Designing an antibody Fv against a bacterial helix-turn-helix regulator

The target was a bacterial helix-turn-helix transcriptional regulator: MSEPGQPVFGEIIRDSRKKRGWSQTELGEKAGVSRPTIARVEANNDVTTATIAKIAHALGLTLELKGGD

The starting Fv, numbered sequentially along each chain, was: VH: QVQLQQSGPRLVRPSQTLSLTCAISGDSVSNKDEEWSWIRQSPSRGLEWLGRTYPFFSWNNDYAVSVKSRITVNPDTSRNQFTLQLNSVTPEDTALYYCAREGGDEGGVPANGIDYWGQGTLVTVSS VL: QSALTQPASVSGSPGQSITISCTGTSSDVGSGDLVNWYQQHPDKAPKVLLYEVSKRPSGVSSRFSGSKSGNTASLTISGLQAEDQADYHCSSLDSNDHWVFGGGTKLTVL

Modelled complex:
Amino acid sequence: MSEPGQPVFGEIIRDSRKKRGWSQTELGEKAGVSRPTIARVEANNDVTTATIAKIAHALGLTLELKGGD
Amino acid sequence: QVQLQQSGPRLVRPSQTLSLTCAISGDSVSNKDEEWSWIRQSPSRGLEWLGRTYPFFSWNNDYAVSVKSRITVNPDTSRNQFTLQLNSVTPEDTALYYCAREGGDEGGVPANGIDYWGQGTLVTVSS
Amino acid sequence: QSALTQPASVSGSPGQSITISCTGTSSDVGSGDLVNWYQQHPDKAPKVLLYEVSKRPSGVSSRFSGSKSGNTASLTISGLQAEDQADYHCSSLDSNDHWVFGGGTKLTVL
Repeated sequence: MSEPGQPVFGEIIRDSRKKRGWSQTELGEKAGVSRPTIARVEANNDVTTATIAKIAHALGLTLELKGGD
Repeated sequence: QVQLQQSGPRLVRPSQTLSLTCAISGDSVSNKDEEWSWIRQSPSRGLEWLGRTYPFFSWNNDYAVSVKSRITVNPDTSRNQFTLQLNSVTPEDTALYYCAREGGDEGGVPANGIDYWGQGTLVTVSS
Repeated sequence: QSALTQPASVSGSPGQSITISCTGTSSDVGSGDLVNWYQQHPDKAPKVLLYEVSKRPSGVSSRFSGSKSGNTASLTISGLQAEDQADYHCSSLDSNDHWVFGGGTKLTVL
């Protein structure tokens, strides 16, 4: 981990997908995005918030912004 | 074991269409976890990804900007093959052409990379 | 004119370590961890050496390691051996989901 507090969407998404037994293609089908897009998200590449939201919804996850504690 | 076997002419005249075929064994062109692509290699440009085809609800294509006006990549599910057509070729299209599989498999095969390559076809574009 | 910049050549002696750089932009190498390395021996197709910056496929020696900082990825080969003499190519997925490649590096083992 190179920075504290930095979001790790890719790991969360990959772990959630694998827990369900889904391939990248299966998640992509459920989220309405291509397999390469899933690959980019899981490898922590830059993507839009709209893309993250589609994937989170498919996985039953909620995307939230919270103020600092 | 996945193998990709290429075929097609090695000499093409300028302004004509370059056509190559890639036969797949050990996998299906319709495998939803994979994308099927063409890559070429020349001394002046090195490796150059040209485009892919893949099934996502229907057949889809992504093409490199440099060739997108001239390229078509098509599956042939009945023969378990996919093809490259590159229109209006010039001598600058002379290269070693590879077909390839882009794999999403998470086993011992690399995720998010090009894990199987055909043997290569050197195509010369010349009068 | 390759999208990613690699040195044209590098050399080393058996047993030494060498590093090959691959520099792109914030839209490709710098955007995340979809950076791969391919090894290509003469008259052969490339084969994947590292994927997702630093991960080794089964059968690839731990002498090959990878890292990335900012827009530059690096391949390090430790304990050079004669069979390491080959061309090495980096690649990255760009923001359009297209692969872009470096120009390749010829490694000579002296």

Every structure and every effect on binding described here was predicted by computation, not measured.

The first design carried two mutations, heavy-chain F to L at position 56 and light-chain D to M at position 97. Predicted binding was improved. The phenylalanine had rested against target G28, E29, V33 and S34, whereas the smaller leucine reached only E29. Methionine gave up the aspartate's hydrogen bond to target T37 and salt bridge to R40, and lay against P36, T37 and R40. Meanwhile, light-chain S31 and L93 gained hydrogen bonds to target R40, which may have compensated. Neither mutation could be credited alone, and both went forward in the current lead.

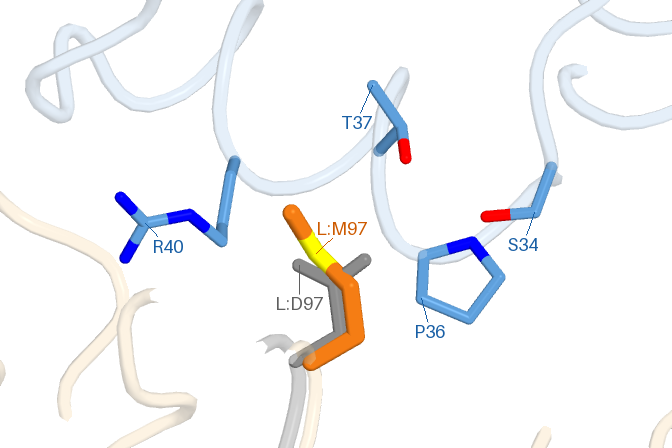
Light-chain D to M at position 97, with the old side chain gray, the new one orange, and target S34, P36, T37 and R40 blue. These views use one predicted model apiece and draw its polar contacts as dashes; the discussion ignores those that don't recur across predictions.

Next came heavy-chain N to R at position 112, in CDR-H3. This design was far less likely to bind, by the model. The asparagine had hydrogen-bonded to target Q24 and R35 and touched A39. With arginine, the complex could not be modelled reliably. A long, positive side chain plausibly fitted poorly beside target R35, where a short, neutral amide had served.

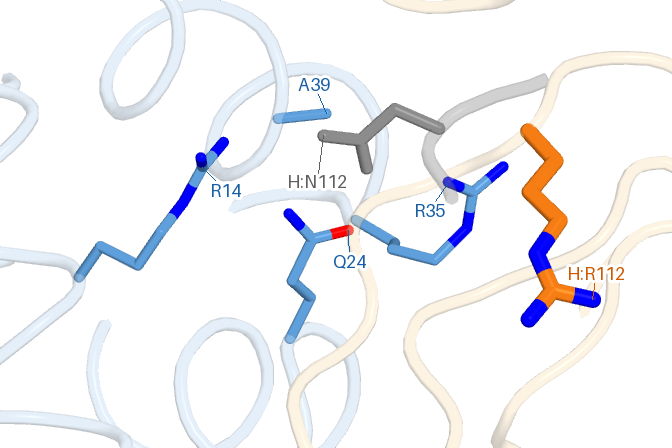
Heavy-chain N to R at position 112, with target R14, Q24, R35 and A39.

The third design combined heavy-chain G to P at position 104 and D to R at position 105 with light-chain S to M at position 31 and K to D at position 55. The set was computed to be strongly unfavorable, and no dependable structure emerged. Heavy-chain D105 had formed salt bridges with target R17 and K18, so reversing its charge may have caused repulsion. Methionine also lacked the hydroxyl of light-chain S31, which had hydrogen-bonded to target R40 and D46. The four effects could not be separated.

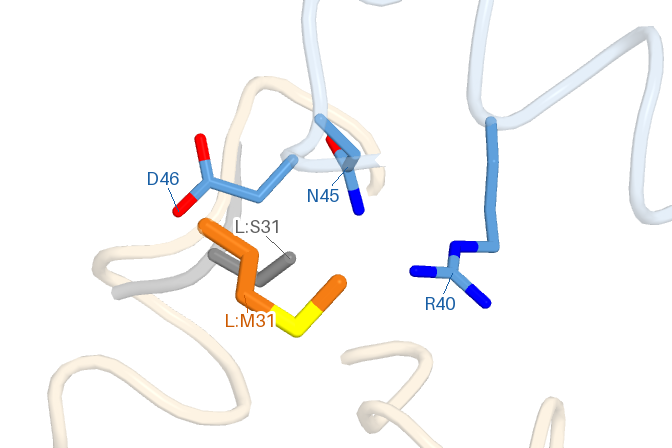
Light-chain S to M at position 31, with target R40, N45 and D46.

Heavy-chain G to Q at position 103 was then paired with light-chain L to Y at position 93. Predicted binding fell sharply, and the placement of the Fv became uncertain. The glycine had only grazed target R35, but the leucine had nestled against P36 and R40. A bulky ring might have crowded that spot, although the tyrosine was not tested alone.

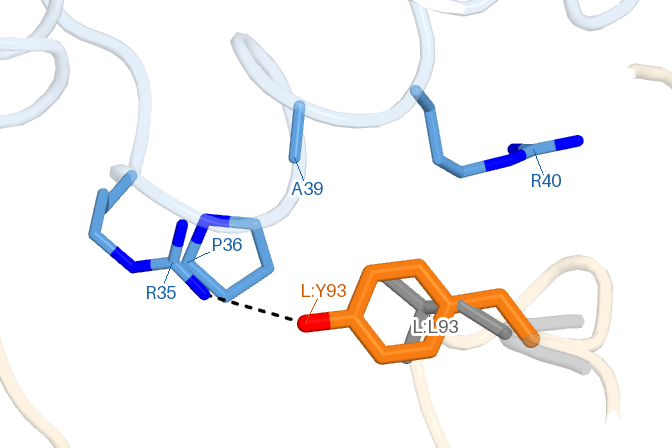
Light-chain L to Y at position 93, with target R35, P36, A39 and R40.

Another pair followed, heavy-chain G to D at position 103 and light-chain D to T at position 33. Together they were predicted to impair binding severely. Light-chain D33 had lain against target A43, with backbone hydrogen bonds to A43 and N45. Threonine branches close to the backbone and could have distorted this arrangement, but there was no trustworthy structure to check, and either mutation might have been responsible.

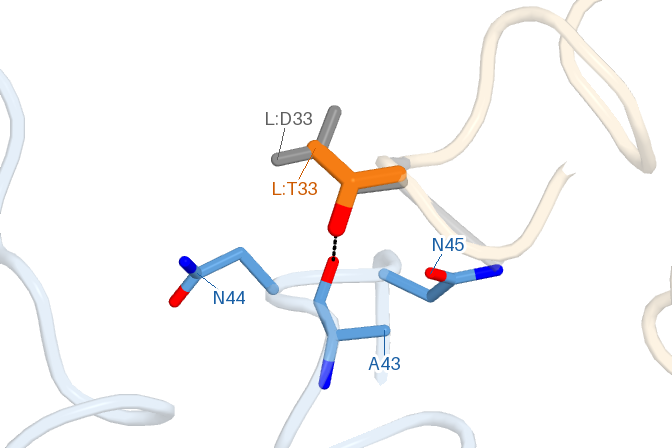
Light-chain D to T at position 33, with target A43, N44 and N45.

The sixth design made two light-chain mutations in CDR-L1, G to R at position 32 and L to V at position 34. The model rated it much less likely to bind and found no convincing fit. The glycine had skimmed target A43, N44 and N45, while the leucine had covered A39, R40 and A43. Arginine may have needed too much room, or valine may have been too short to cover the same patch.

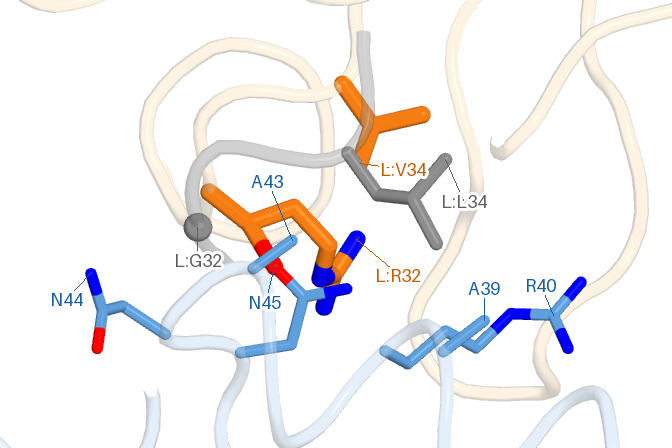
Light-chain L to V at position 34 and G to R at position 32, with target A39, R40, A43, N44 and N45.

Then came heavy-chain D to L at position 105 with light-chain S to G at position 95. Predicted binding was greatly reduced, leaving the new contacts unknown. The serine had made only glancing contact with target R40. Leucine, being uncharged, could not replace the aspartate's salt bridges to target R17 and K18, which seemed the likelier cause, though glycine could also have loosened CDR-L3.

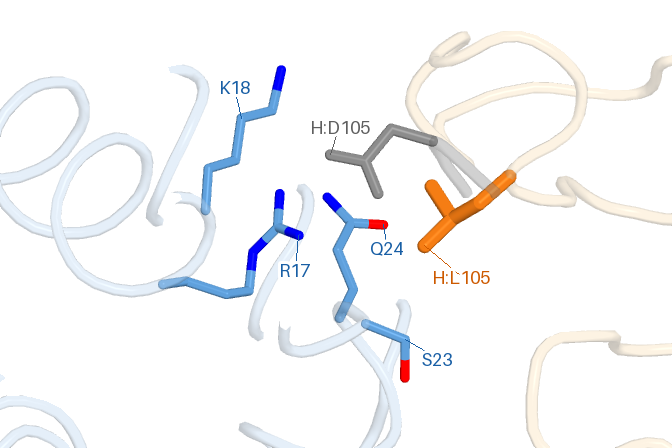
Heavy-chain D to L at position 105, overlaid on the current lead's pose, with target R17, K18, S23 and Q24.

A single mutation, heavy-chain E to W at position 35, was computed to be highly unfavorable. The glutamate had sat against target R35 and P36 and formed a salt bridge with R35. The tryptophan design could not be placed with any certainty. Probably a large, neutral ring was a poor substitute for an acid facing that arginine.

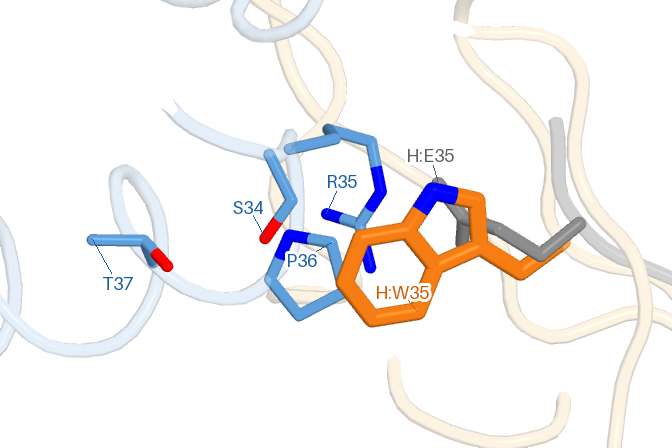
Heavy-chain E to W at position 35, overlaid on the current lead's pose, with target S34, R35, P36 and T37.

Light-chain G to V at position 32, on its own, made binding far less likely, by the model, and gave no reliable complex. The glycine's faint contacts with target A43, N44 and N45 hardly explained so large an effect. Its value may have been its small size or its backbone freedom, which would also fit the earlier result with arginine here.

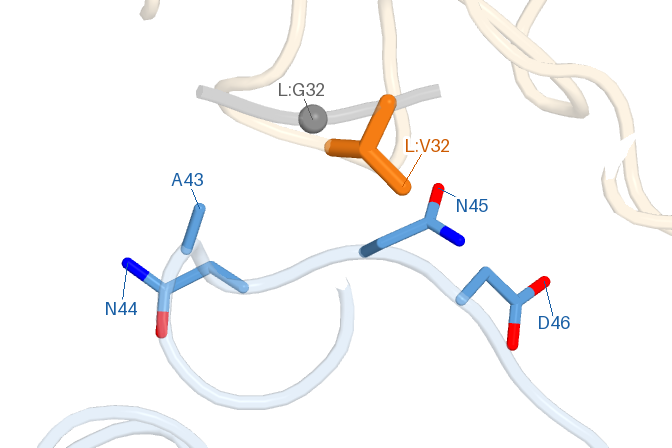
Light-chain G to V at position 32, with target A43, N44, N45 and D46.

The tenth design, heavy-chain G to R at position 103, was predicted to improve binding. Like the glycine, the arginine only brushed target R35, so its own contacts did not explain the gain. Heavy-chain D33 picked up a hydrogen bond to target T25, suggesting an indirect effect. The position evidently had room for a side chain, so size alone could not account for the earlier glutamine and aspartate results. The arginine became part of the current lead.

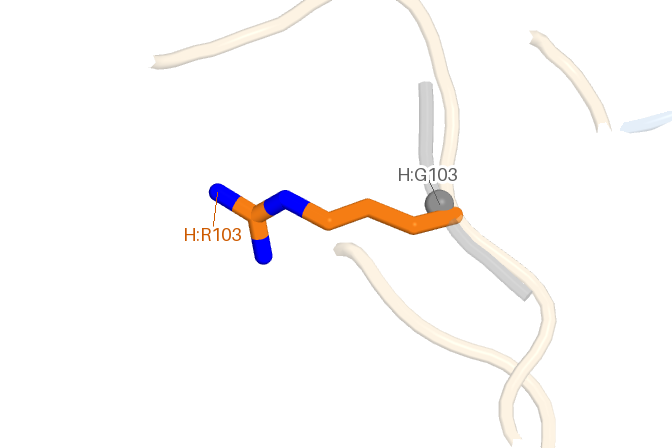
Heavy-chain G to R at position 103, with no target residue near enough to be drawn.

On that background came heavy-chain D to E at position 105 and E to K at position 106, plus light-chain S to I at position 31 and D to N at position 94. Predicted binding was reduced. The new glutamate formed salt bridges with target R17 and K18, and the asparagine kept a backbone hydrogen bond to R40. The lysine made no lasting contact at a position that had made little before. Isoleucine, however, lost the serine's hydrogen bonds to target R40, N45 and D46, and light-chain D33 and L34 lost theirs to target N45. That loosening of CDR-L1 was the most plausible cause.

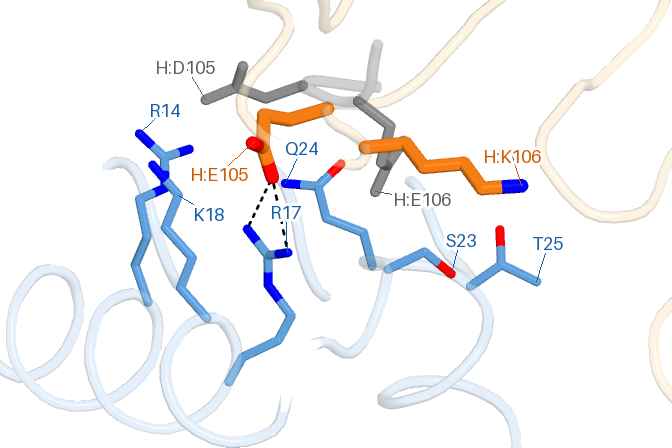
Heavy-chain D to E at position 105 and E to K at position 106, with target R14, R17, K18, S23, Q24 and T25.

The twelfth design joined heavy-chain E to Y at position 35 and E to Q at position 106 with light-chain D to P at position 33 and L to F at position 34. It was computed to be very unfavorable, with no credible bound structure. Tyrosine removed the acid that had paired with target R35. Proline, which has no backbone amide hydrogen, and the larger phenylalanine could each have disturbed the fit around target A43 and N45. No one mutation could be blamed.

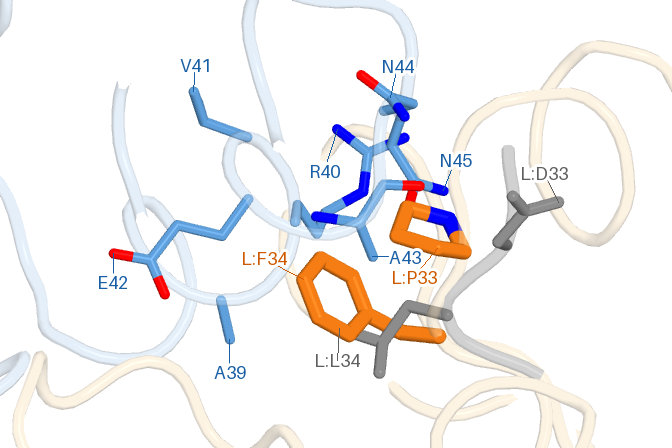
Light-chain L to F at position 34 and D to P at position 33, overlaid on the current lead's pose, with target A39 through N45.

Light-chain E to Y at position 52, in CDR-L2, was predicted to impair binding. Tyrosine kept the contact with target A43 but lost the salt bridge to R14. A new salt bridge between heavy-chain E106 and target R17 apparently did not make up for it, suggesting that charge mattered more than bulk opposite target R14.

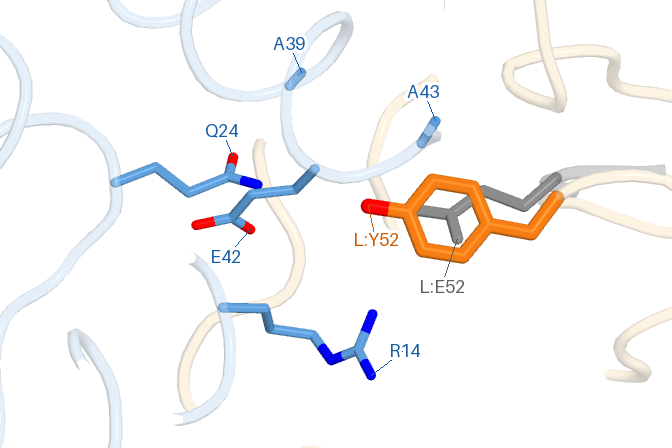
Light-chain E to Y at position 52, with target R14, Q24, A39, E42 and A43.

With heavy-chain K to R at position 32, predicted binding was essentially unchanged. Arginine no longer leaned on target T25, but it preserved the backbone hydrogen bond to T25 and the salt bridge to E29. Either positive residue seemed to serve, and the current lead kept its lysine.

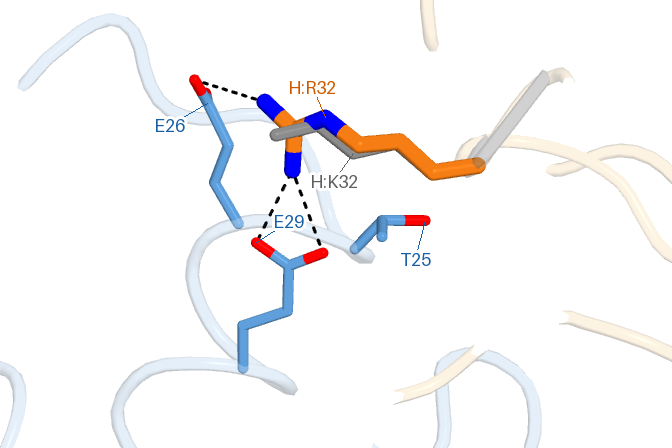
Heavy-chain K to R at position 32, with target T25, E26 and E29.

Light-chain L to D at position 93 made the Fv much less likely to bind, by the model. Aspartate gained a salt bridge with target R40 but lost the leucine's contact with P36 and backbone hydrogen bond to R40. Light-chain S31 also lost its hydrogen bond to that arginine. Here a well-fitting nonpolar side chain appeared to be worth more than an added charge pair.

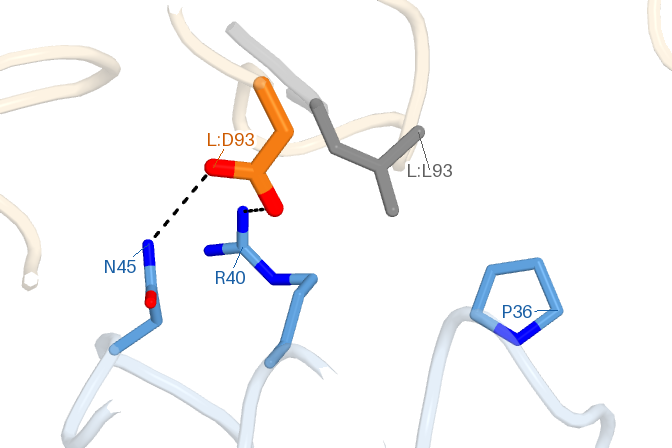
Light-chain L to D at position 93, with target P36, R40 and N45.

The sixteenth design carried heavy-chain N to S at position 31, K to R at position 32 and V to T at position 109, with light-chain M to D at position 97. It was computed to be favorable and became the current lead. Heavy-chain positions 31 and 109 had no persistent target contact before or after, and heavy-chain R32 kept the bonds to target T25 and E29. Where methionine had only rested on the surface, the restored aspartate hydrogen-bonded to target S34 and T37 and formed a salt bridge with R40. Those bonds may have driven the gain, but this mutation was never isolated.

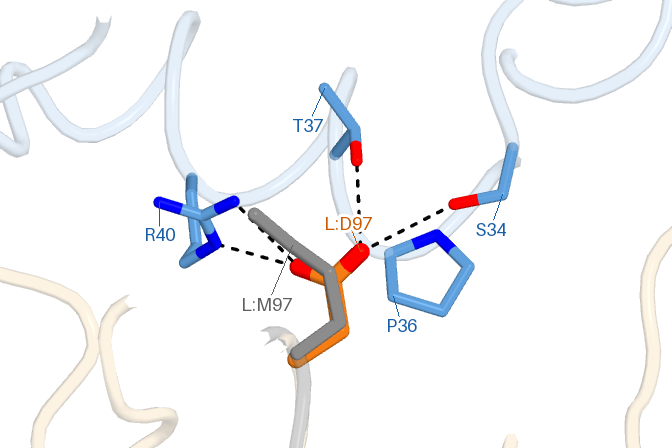
Light-chain M to D at position 97, with target S34, P36, T37 and R40.

That design was the best overall, with predicted binding greatly improved over the start. It retained the new heavy-chain residues S31, R32, L56, R103 and T109, while its light chain had returned to the starting sequence: VH: QVQLQQSGPRLVRPSQTLSLTCAISGDSVSSRDEEWSWIRQSPSRGLEWLGRTYPLFSWNNDYAVSVKSRITVNPDTSRNQFTLQLNSVTPEDTALYYCARERGDEGGTPANGIDYWGQGTLVTVSS VL: QSALTQPASVSGSPGQSITISCTGTSSDVGSGDLVNWYQQHPDKAPKVLLYEVSKRPSGVSSRFSGSKSGNTASLTISGLQAEDQADYHCSSLDSNDHWVFGGGTKLTVL

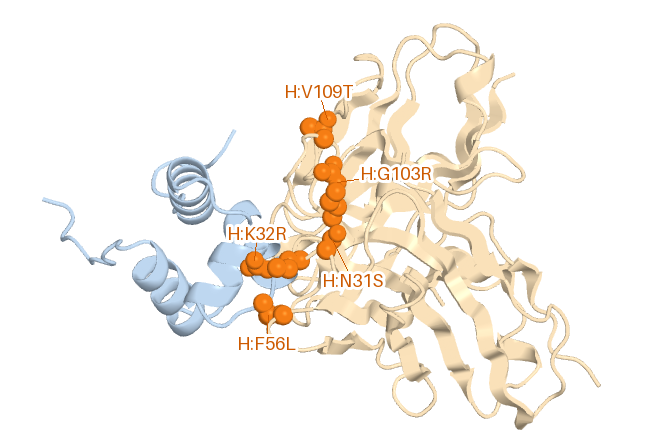
The whole final complex, with the target pale blue, the binder pale orange, and side chains that differ from the start as orange spheres.

So what did this target want? The predictions favored acids facing its basic residues: heavy-chain E35 at target R35, heavy-chain D105 at target R17 and K18, light-chain E52 at target R14, and probably light-chain D97 at target R40. Opposite target E29, either lysine or arginine suited heavy-chain position 32. They also favored a compact amide at heavy-chain 112 for target Q24 and R35, and leucines at light-chain 34 and 93 over the target helix from P36 to A43. Light-chain S31, G32 and D33 appeared to keep CDR-L1 close enough for backbone hydrogen bonds to target A43, N45 and D46. The predictions argued against adding bulk to that loop, replacing the paired acids with aromatic rings, putting arginine at heavy-chain 112, or trading the leucine at light-chain 93 for another salt bridge.